# Reading a nanobody interface with a YqcC-like protein

The target is a YqcC-like domain-containing protein: MTLHDSVRDRLRAIEALLRETEHWQETAPDSSAFASDKPFCLDTLEPLEWLQWVLIPRMHQLLESGQPLPQNFAVAPYYEMALDQAHPVRESMLAELLLLDALFAGEQA

The starting nanobody, numbered sequentially along its chain: QLQLVESGGGLVQAGGSMRLSCAASRNIDSYIMGWHRQAPGKQRELVAKIRGGYTRYADSVKGRFTISRDNTKNTVYLQMNSLKVEDTAVYYCAAALLFESYIYWGQGTQVTVSS

Structure prediction before any mutation:
Amino acid sequence: MTLHDSVRDRLRAIEALLRETEHWQETAPDSSAFASDKPFCLDTLEPLEWLQWVLIPRMHQLLESGQPLPQNFAVAPYYEMALDQAHPVRESMLAELLLLDALFAGEQA
Amino acid sequence: QLQLVESGGGLVQAGGSMRLSCAASRNIDSYIMGWHRQAPGKQRELVAKIRGGYTRYADSVKGRFTISRDNTKNTVYLQMNSLKVEDTAVYYCAAALLFESYIYWGQGTQVTVSS
């Protein structure tokens, strides 16, 4: 299994978790949420929305275009702080994000 | 690397107020920032966090503590009012940025609330 296949599998698992927990949105947030001048729309999208509408599509685009994957990729530490302690999907989502991050751990420059 | 330095701790009587500061070594505009505390013999716990314009608080401090940030000074504050003996702990500033591989922590500042 290639690195690209493993990354694709992790993205599908994250999507499945969002769907299973009823956090997968069928309609995109208002276009103003995507007009932020802050990096990656983190100030206008909720943390789980950012996974669905920014991370997952961008990573699939990279995989499909054959572009190099990022060298310094880690999302789990941010989400450890961003997800409220009582959030019902916190443990499951952090576990998936750690699995995704682990695919990039050996690529430290 | 982001460096975080807490200041403002010390001894205060119950019912009193104290403000903690966390100075960051670079711009913190895109970071999620937080204050955590650890009392003797207890696990470290979240006290307050701030992301963009959104703030969240632990139930035990809600209404008494206020987190704020001044991005022009790269500084995060924790205003603590109506202090209780139970608030006695080492207070740590924490920060995370998307695509960075770990959470940054300060060295901690001691807050002691005497009765």
């Amino acid at each position: 299994m290639t690195l690209h296949d493993s990354v694709r599998d992790r993205l599908r698992a994250i999507e499945a978790l969002l769907r299973e927990t009823e956090h997968w949105q069928e309609t995109a947030p208002d276009s103003s949420a995507f007009a932020s001048d802050k990096p990656f729309c983190l100030d206008t999208l909720e943390p789980l929305e950012w996974l669905q509408w920014v991370l997952i599509p961008r990573m699939h685009q990279l995989l499909e275009s054959g572009q190099p994957l990022p060298q310094n990729f880690a999302v789990a530490p941010y989400y450890e702080m961003a997800l409220d302690q009582a959030h019902p999907v916190r443990e499951s989502m952090l576990a998936e994000l750690l699995l995704l991050d682990a695919l990039f751990a050996g690529e430290q420059a | 690397q982001l460096q975080l330095v807490e200041s403002g701790g010390g001894l205060v009587q119950a019912g009193g107020s104290m403000r903690l500061s966390c100075a960051a070594s670079r711009n913190i505009d895109s970071y999620i920032m937080g204050w955590h505390r650890q009392a003797p013999g207890k696990q470290r716990e979240l006290v307050a966090k701030i992301r963009g314009g959104y703030t969240r608080y632990a139930d035990s401090v809600k209404g008494r503590f206020t987190i704020s940030r001044d991005n022009t000074k790269n500084t995060v504050y924790l205003q603590m009012n109506s202090l209780k003996v139970e608030d006695t702990a080492v207070y740590y500033c924490a920060a995370a940025l998307l695509f960075e591989s770990y959470i940054y922590w300060g060295q901690g500042t001691q807050v002691t609330v005497s009765s």

All structures, and all judgments of whether binding rises, falls or holds, are computed rather than measured.

## The three binding loops

Q: Does D29E+R51L+L98F gain or lose affinity compared with the starting design, our baseline?

A: It loses a great deal of predicted affinity. In the baseline, binder D29 and R51 form salt bridges with target K38 and E46, respectively, while binder L98 nestles among hydrophobic side chains. The variant cannot be placed reliably, so no single substitution can be blamed.

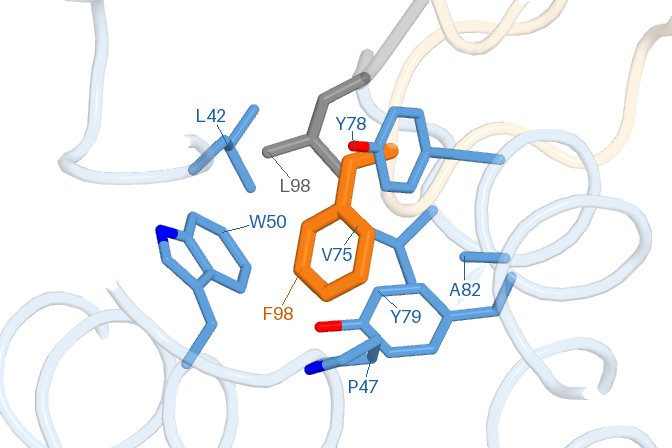
L98F is laid onto the baseline's pose near target W50 and Y78, with the old side chain gray, the new orange and target residues blue. Dashes in these pictures mark polar contacts in a single prediction; a bond that most other predictions lack is treated as absent in the text.

Q: Does binding get worse or better with A95T+E100W?

A: Much worse, the prediction says. Both original CDR3 residues only graze the target, and the variant has no trustworthy pose, so contacts cannot explain the loss.

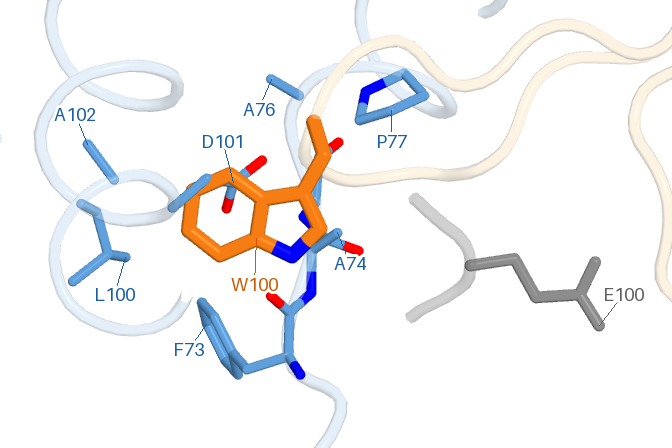
E100W is overlaid on the baseline's pose near target A74 and P77.

## CDR3 and the hydrophobic patch

Q: Can we order Y102R without worrying about losing binding?

A: Yes, binding is predicted to improve, and this becomes the baseline. Either side chain merely brushes target P77, leaving the gain unexplained.

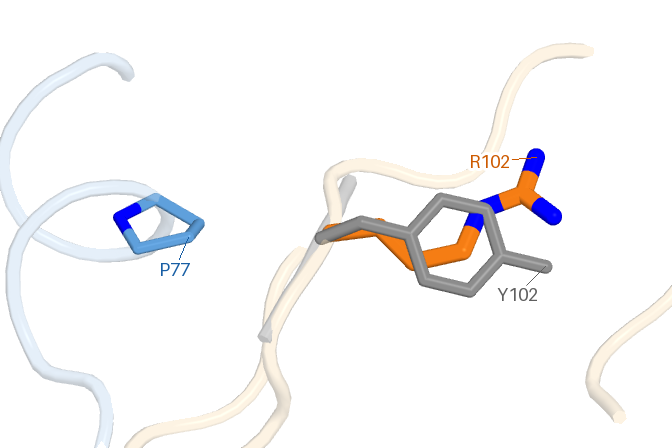
Y102R is shown beside target P77.

Q: Does A95G+L98P make a better or a worse binder?

A: A better one, as modelled, and both substitutions carry forward. Proline keeps leucine's contacts with target L42, W50 and Y78 but loses V75, while binder position 95 stays marginal. Binder F99 now reaches target L55, and binder R51 drops one hydrogen bond. The loop may settle differently, but neither substitution is isolated.

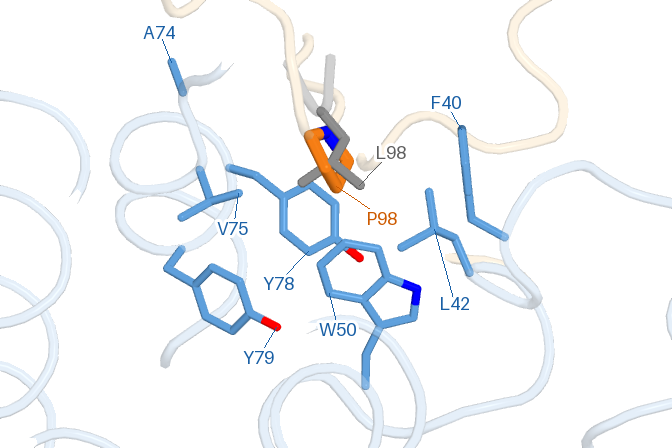
L98P is shown among target L42, W50, V75 and Y78.

Q: Will the target be bound less tightly after P98W+E100W?

A: Yes, far less tightly, by prediction. Binder W98 adds contacts with target F73 and V75, but binder F99 loses target W50, L55 and F73. The large ring may displace its neighbor. Binder W100 hardly meets the target, yet its presence in another large loss makes it suspect too.

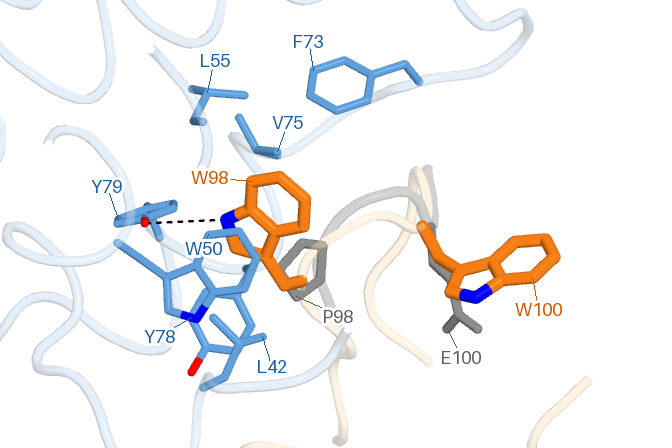
P98W+E100W appears with target W50, L55 and F73.

## CDR2 and the neighboring loops

Q: Should we worry that Y54R+L97A+P98L might wreck binding?

A: No, it is expected to enhance binding, and all three substitutions enter the baseline. Binder position 54 trades a hydrogen bond to target D84 for one to the D43 backbone and a salt bridge with E46, a natural pairing for arginine. The restored leucine lies against target F40, W50, V75 and Y78, while binder position 97 stays peripheral. The credit cannot be divided among them.

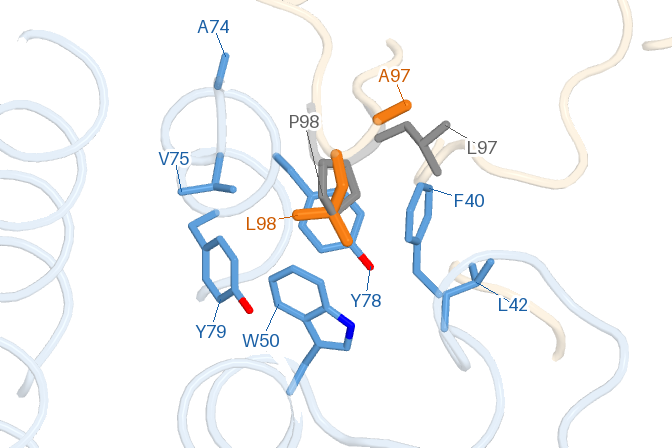
L97A+P98L appears with target F40, W50, V75 and Y78.

Q: Does R54K gain or lose affinity compared with the baseline?

A: Neither; predicted affinity is conserved, and arginine stays. Lysine keeps the salt bridge with target E46 but loses the hydrogen bond to the D43 backbone, suggesting that this bond is dispensable.

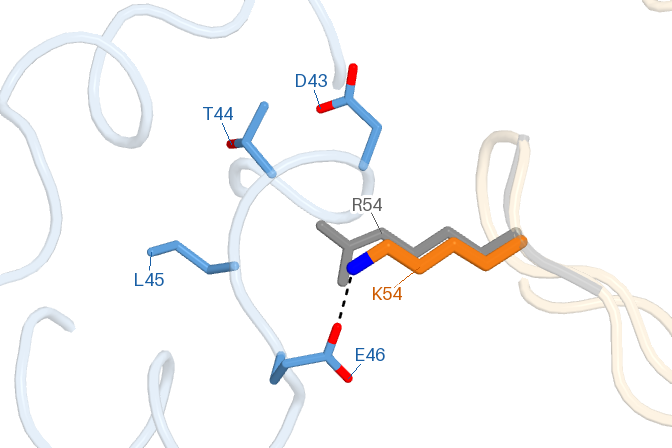
R54K is shown near target D43 and E46.

Q: Does binding get worse or better with I32V?

A: Most likely neither, by the computation, so isoleucine stays. The shorter CDR1 side chain loses target A82 but still meets Y78 and M81, which appears sufficient.

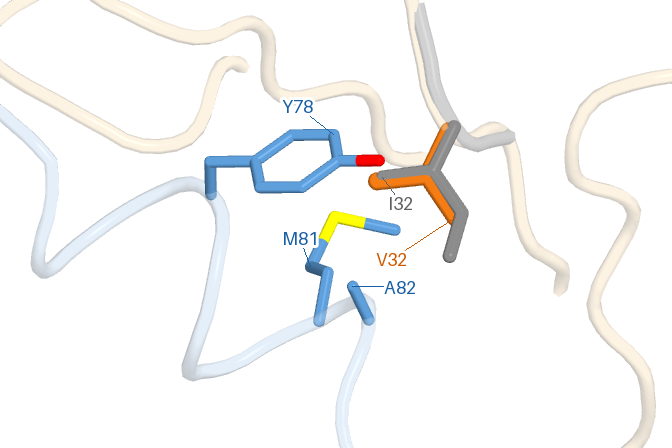
I32V is shown with target Y78, M81 and A82.

Q: Can we order R54T+R102Q without risking binding?

A: Yes, binding is expected to hold steady; the baseline stands. Threonine gives up both bonds to target D43 and E46, which casts doubt on their role in the earlier gain. Glutamine, like arginine, only skims target P77.

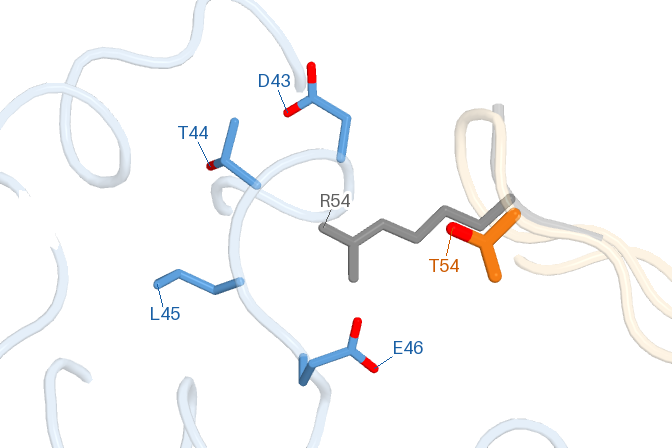
R54T is drawn beside target D43 and E46.

Q: Does D29W+R51M make a better or a worse binder?

A: A worse one, as predicted. Tryptophan gains contact with target K38, but methionine forfeits the salt bridge with target E46, the hydrogen bonds to the L42 and L45 backbone, and the packing against P47. Losing that network is the likelier cause, although the substitutions are not tested apart.

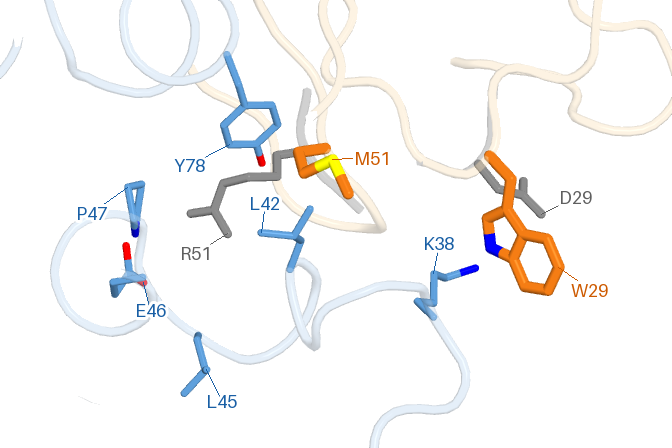
D29W+R51M appears with target K38, L42, L45 and E46.

Q: Will the target be bound less tightly after G52R?

A: Yes, modelled binding weakens. Glycine sits lightly by target L42 and D43. Arginine presses against D43 but brings its positive charge near target K38, while binder S30 and L98 lose target P39 and F40, respectively. Repulsion, bulk or both may be responsible.

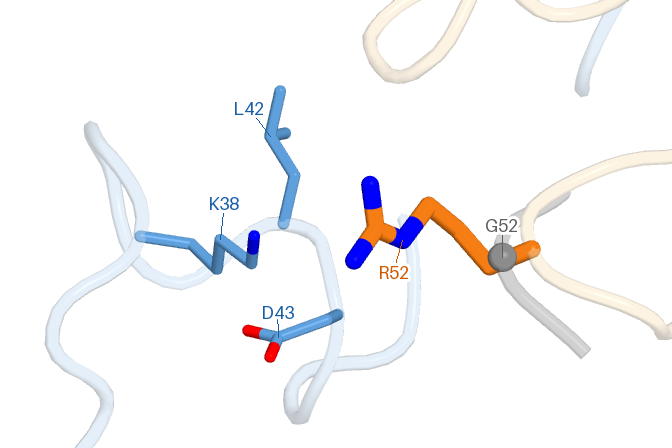
G52R is shown among target K38, L42 and D43.

## Around target P77 and M81

Q: Should we worry that R54Y+L98I+I103P might wreck binding?

A: Yes, binding is predicted to worsen sharply. Binder P103 keeps target P77 but loses E80 and M81, and binder Y54 lacks arginine's polar bonds. Binder I98 still occupies the hydrophobic patch, though its neighbor F99 loses target W50. Since position 54 tolerates threonine, the CDR3 substitutions seem the likelier cause.

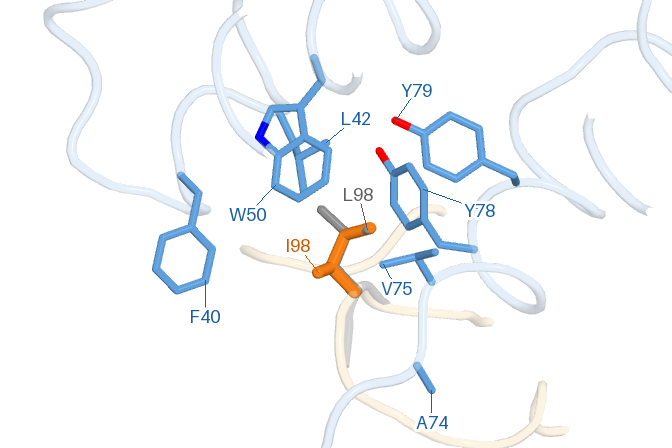
L98I is shown among target L42, W50, Y78 and Y79.

Q: Does G95A gain or lose affinity compared with the baseline?

A: Neither; computed affinity is conserved, and glycine stays. Both residues scarcely reach target M81, so either seems to suit the present loop.

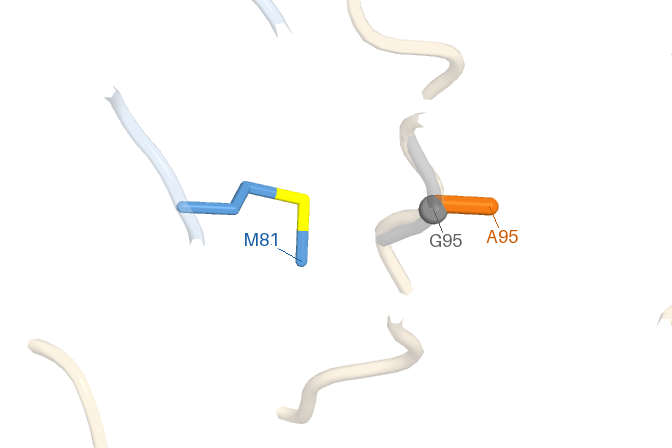
G95A is drawn beside target M81.

Q: Does binding get worse or better with R102S?

A: Most likely neither, as modelled, and arginine stays. Contact with target P77 remains faint. With serine and glutamine both tolerated, the earlier gain may owe more to removing tyrosine than to adding charge.

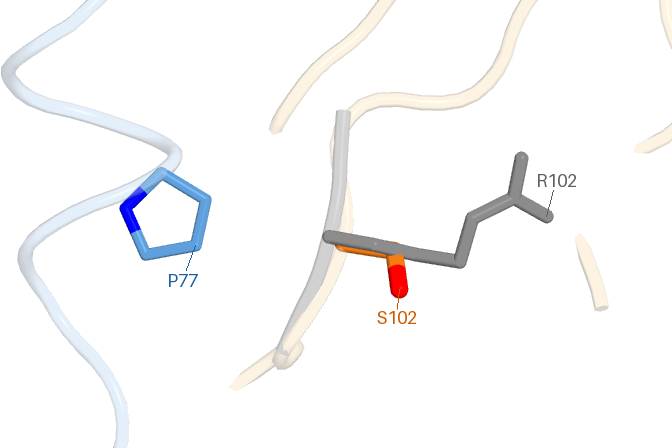
R102S is drawn beside target P77.

Q: Can we order A96Y+E100D without worrying about losing binding?

A: No, predicted binding drops steeply. Tyrosine still meets target M81, but binder A94 loses that contact, and binder K49 loses its hydrogen bond to the target A82 backbone. Although binder L46 and K49 gain contact with M81, the ring probably disturbs a close fit. Aspartate stays peripheral but cannot be cleared.

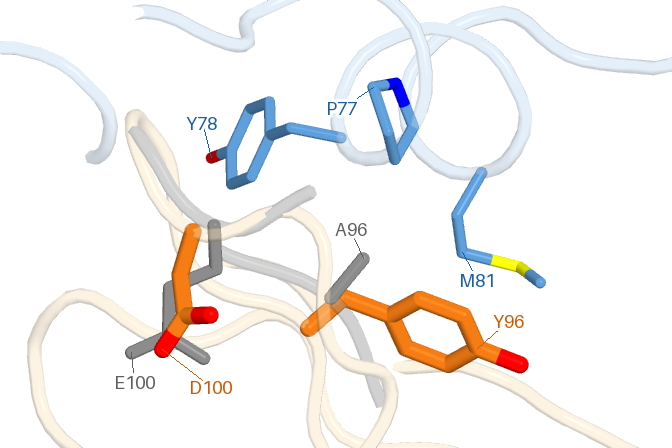
A96Y+E100D appears with target P77, Y78 and M81.

Q: Does Y31V+G34H+A96T make a better or a worse binder?

A: A much worse one, by prediction. Binder V31 makes no lasting contact, while binder H34 and T96 both lean on target M81. Again binder A94 loses target M81 and binder K49 loses its bond to target A82, suggesting similar crowding.

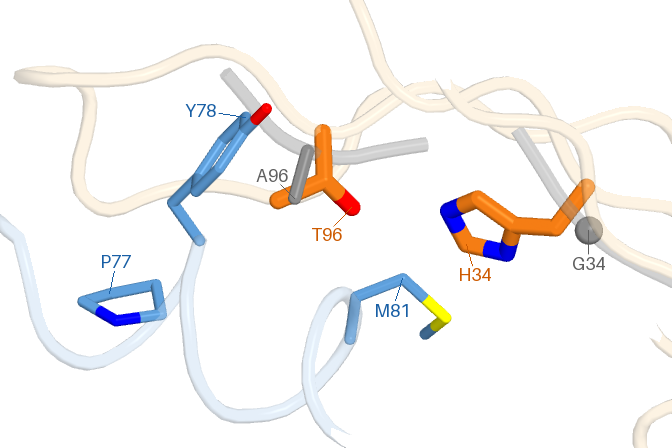
G34H+A96T appears with target P77, Y78 and M81.

Q: Will the target be bound less tightly after R54S+A96S?

A: Yes, weaker binding is expected. Binder S54 lets go of target D43 and E46, as threonine does without penalty. Suspicion therefore falls on binder S96: despite a new hydrogen bond to the target Y78 backbone, its hydroxyl may be costly to bury against target M81.

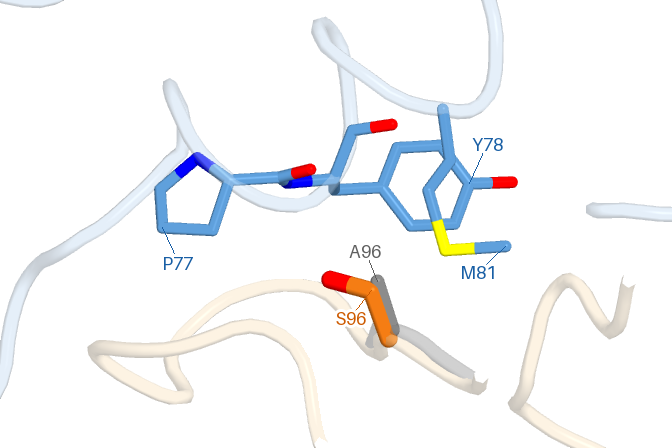
A96S is shown with target Y78 and M81.

## The CDR1 edge

Q: Should we worry that D29V might wreck binding?

A: No, it seems to leave predicted binding alone, and aspartate stays. Valine turns a glancing contact with target P39 into a closer one, which apparently matters little at this edge.

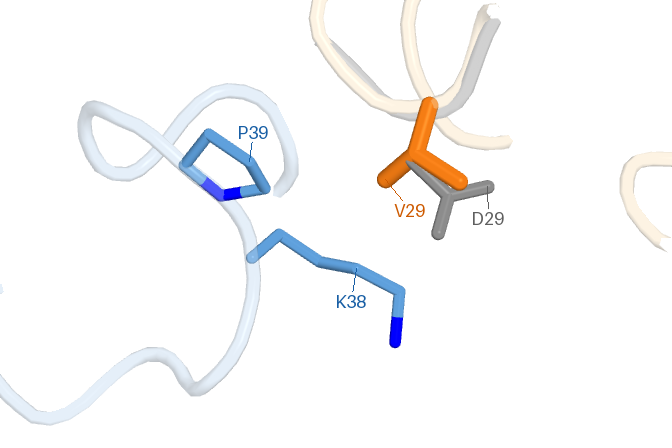
D29V is drawn near target K38 and P39.

## The whole interface

The best design carries Y54R+A95G+L97A+Y102R and is predicted to bind far better than the start, with a confidently modelled interface.

Its sequence is: QLQLVESGGGLVQAGGSMRLSCAASRNIDSYIMGWHRQAPGKQRELVAKIRGGRTRYADSVKGRFTISRDNTKNTVYLQMNSLKVEDTAVYYCAGAALFESRIYWGQGTQVTVSS

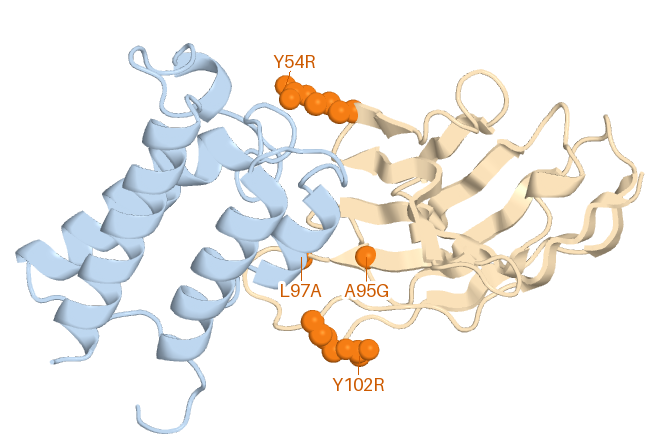
The final complex shows the target in pale blue and the binder in pale orange, with side chains that differ from the start as orange spheres.

What does this target want from a binder? The predictions favor hydrophobic CDR3 side chains: binder L98 and F99 against the patch around target F40, W50 and V75, and binder I103 against target P77, E80 and M81. Proline can also serve at position 98. Beside target M81, they favor small binder residues, G34, A94 and A96, with isoleucine or valine at position 32.

They also favor positive CDR2 side chains facing the target's acidic loops. Binder R51 pairs with target E46 and the nearby backbone, while binder K49 and R56, never varied here, pair with target D84. Binder positions 54 and 102 accept several polar residues.

The predictions argue against arginine at binder position 52 and tyrosine at 102. Less certainly, since the evidence comes from combined substitutions, they discourage replacing binder R51 or E100, enlarging A96, and placing aromatic rings at 98 or proline at 103.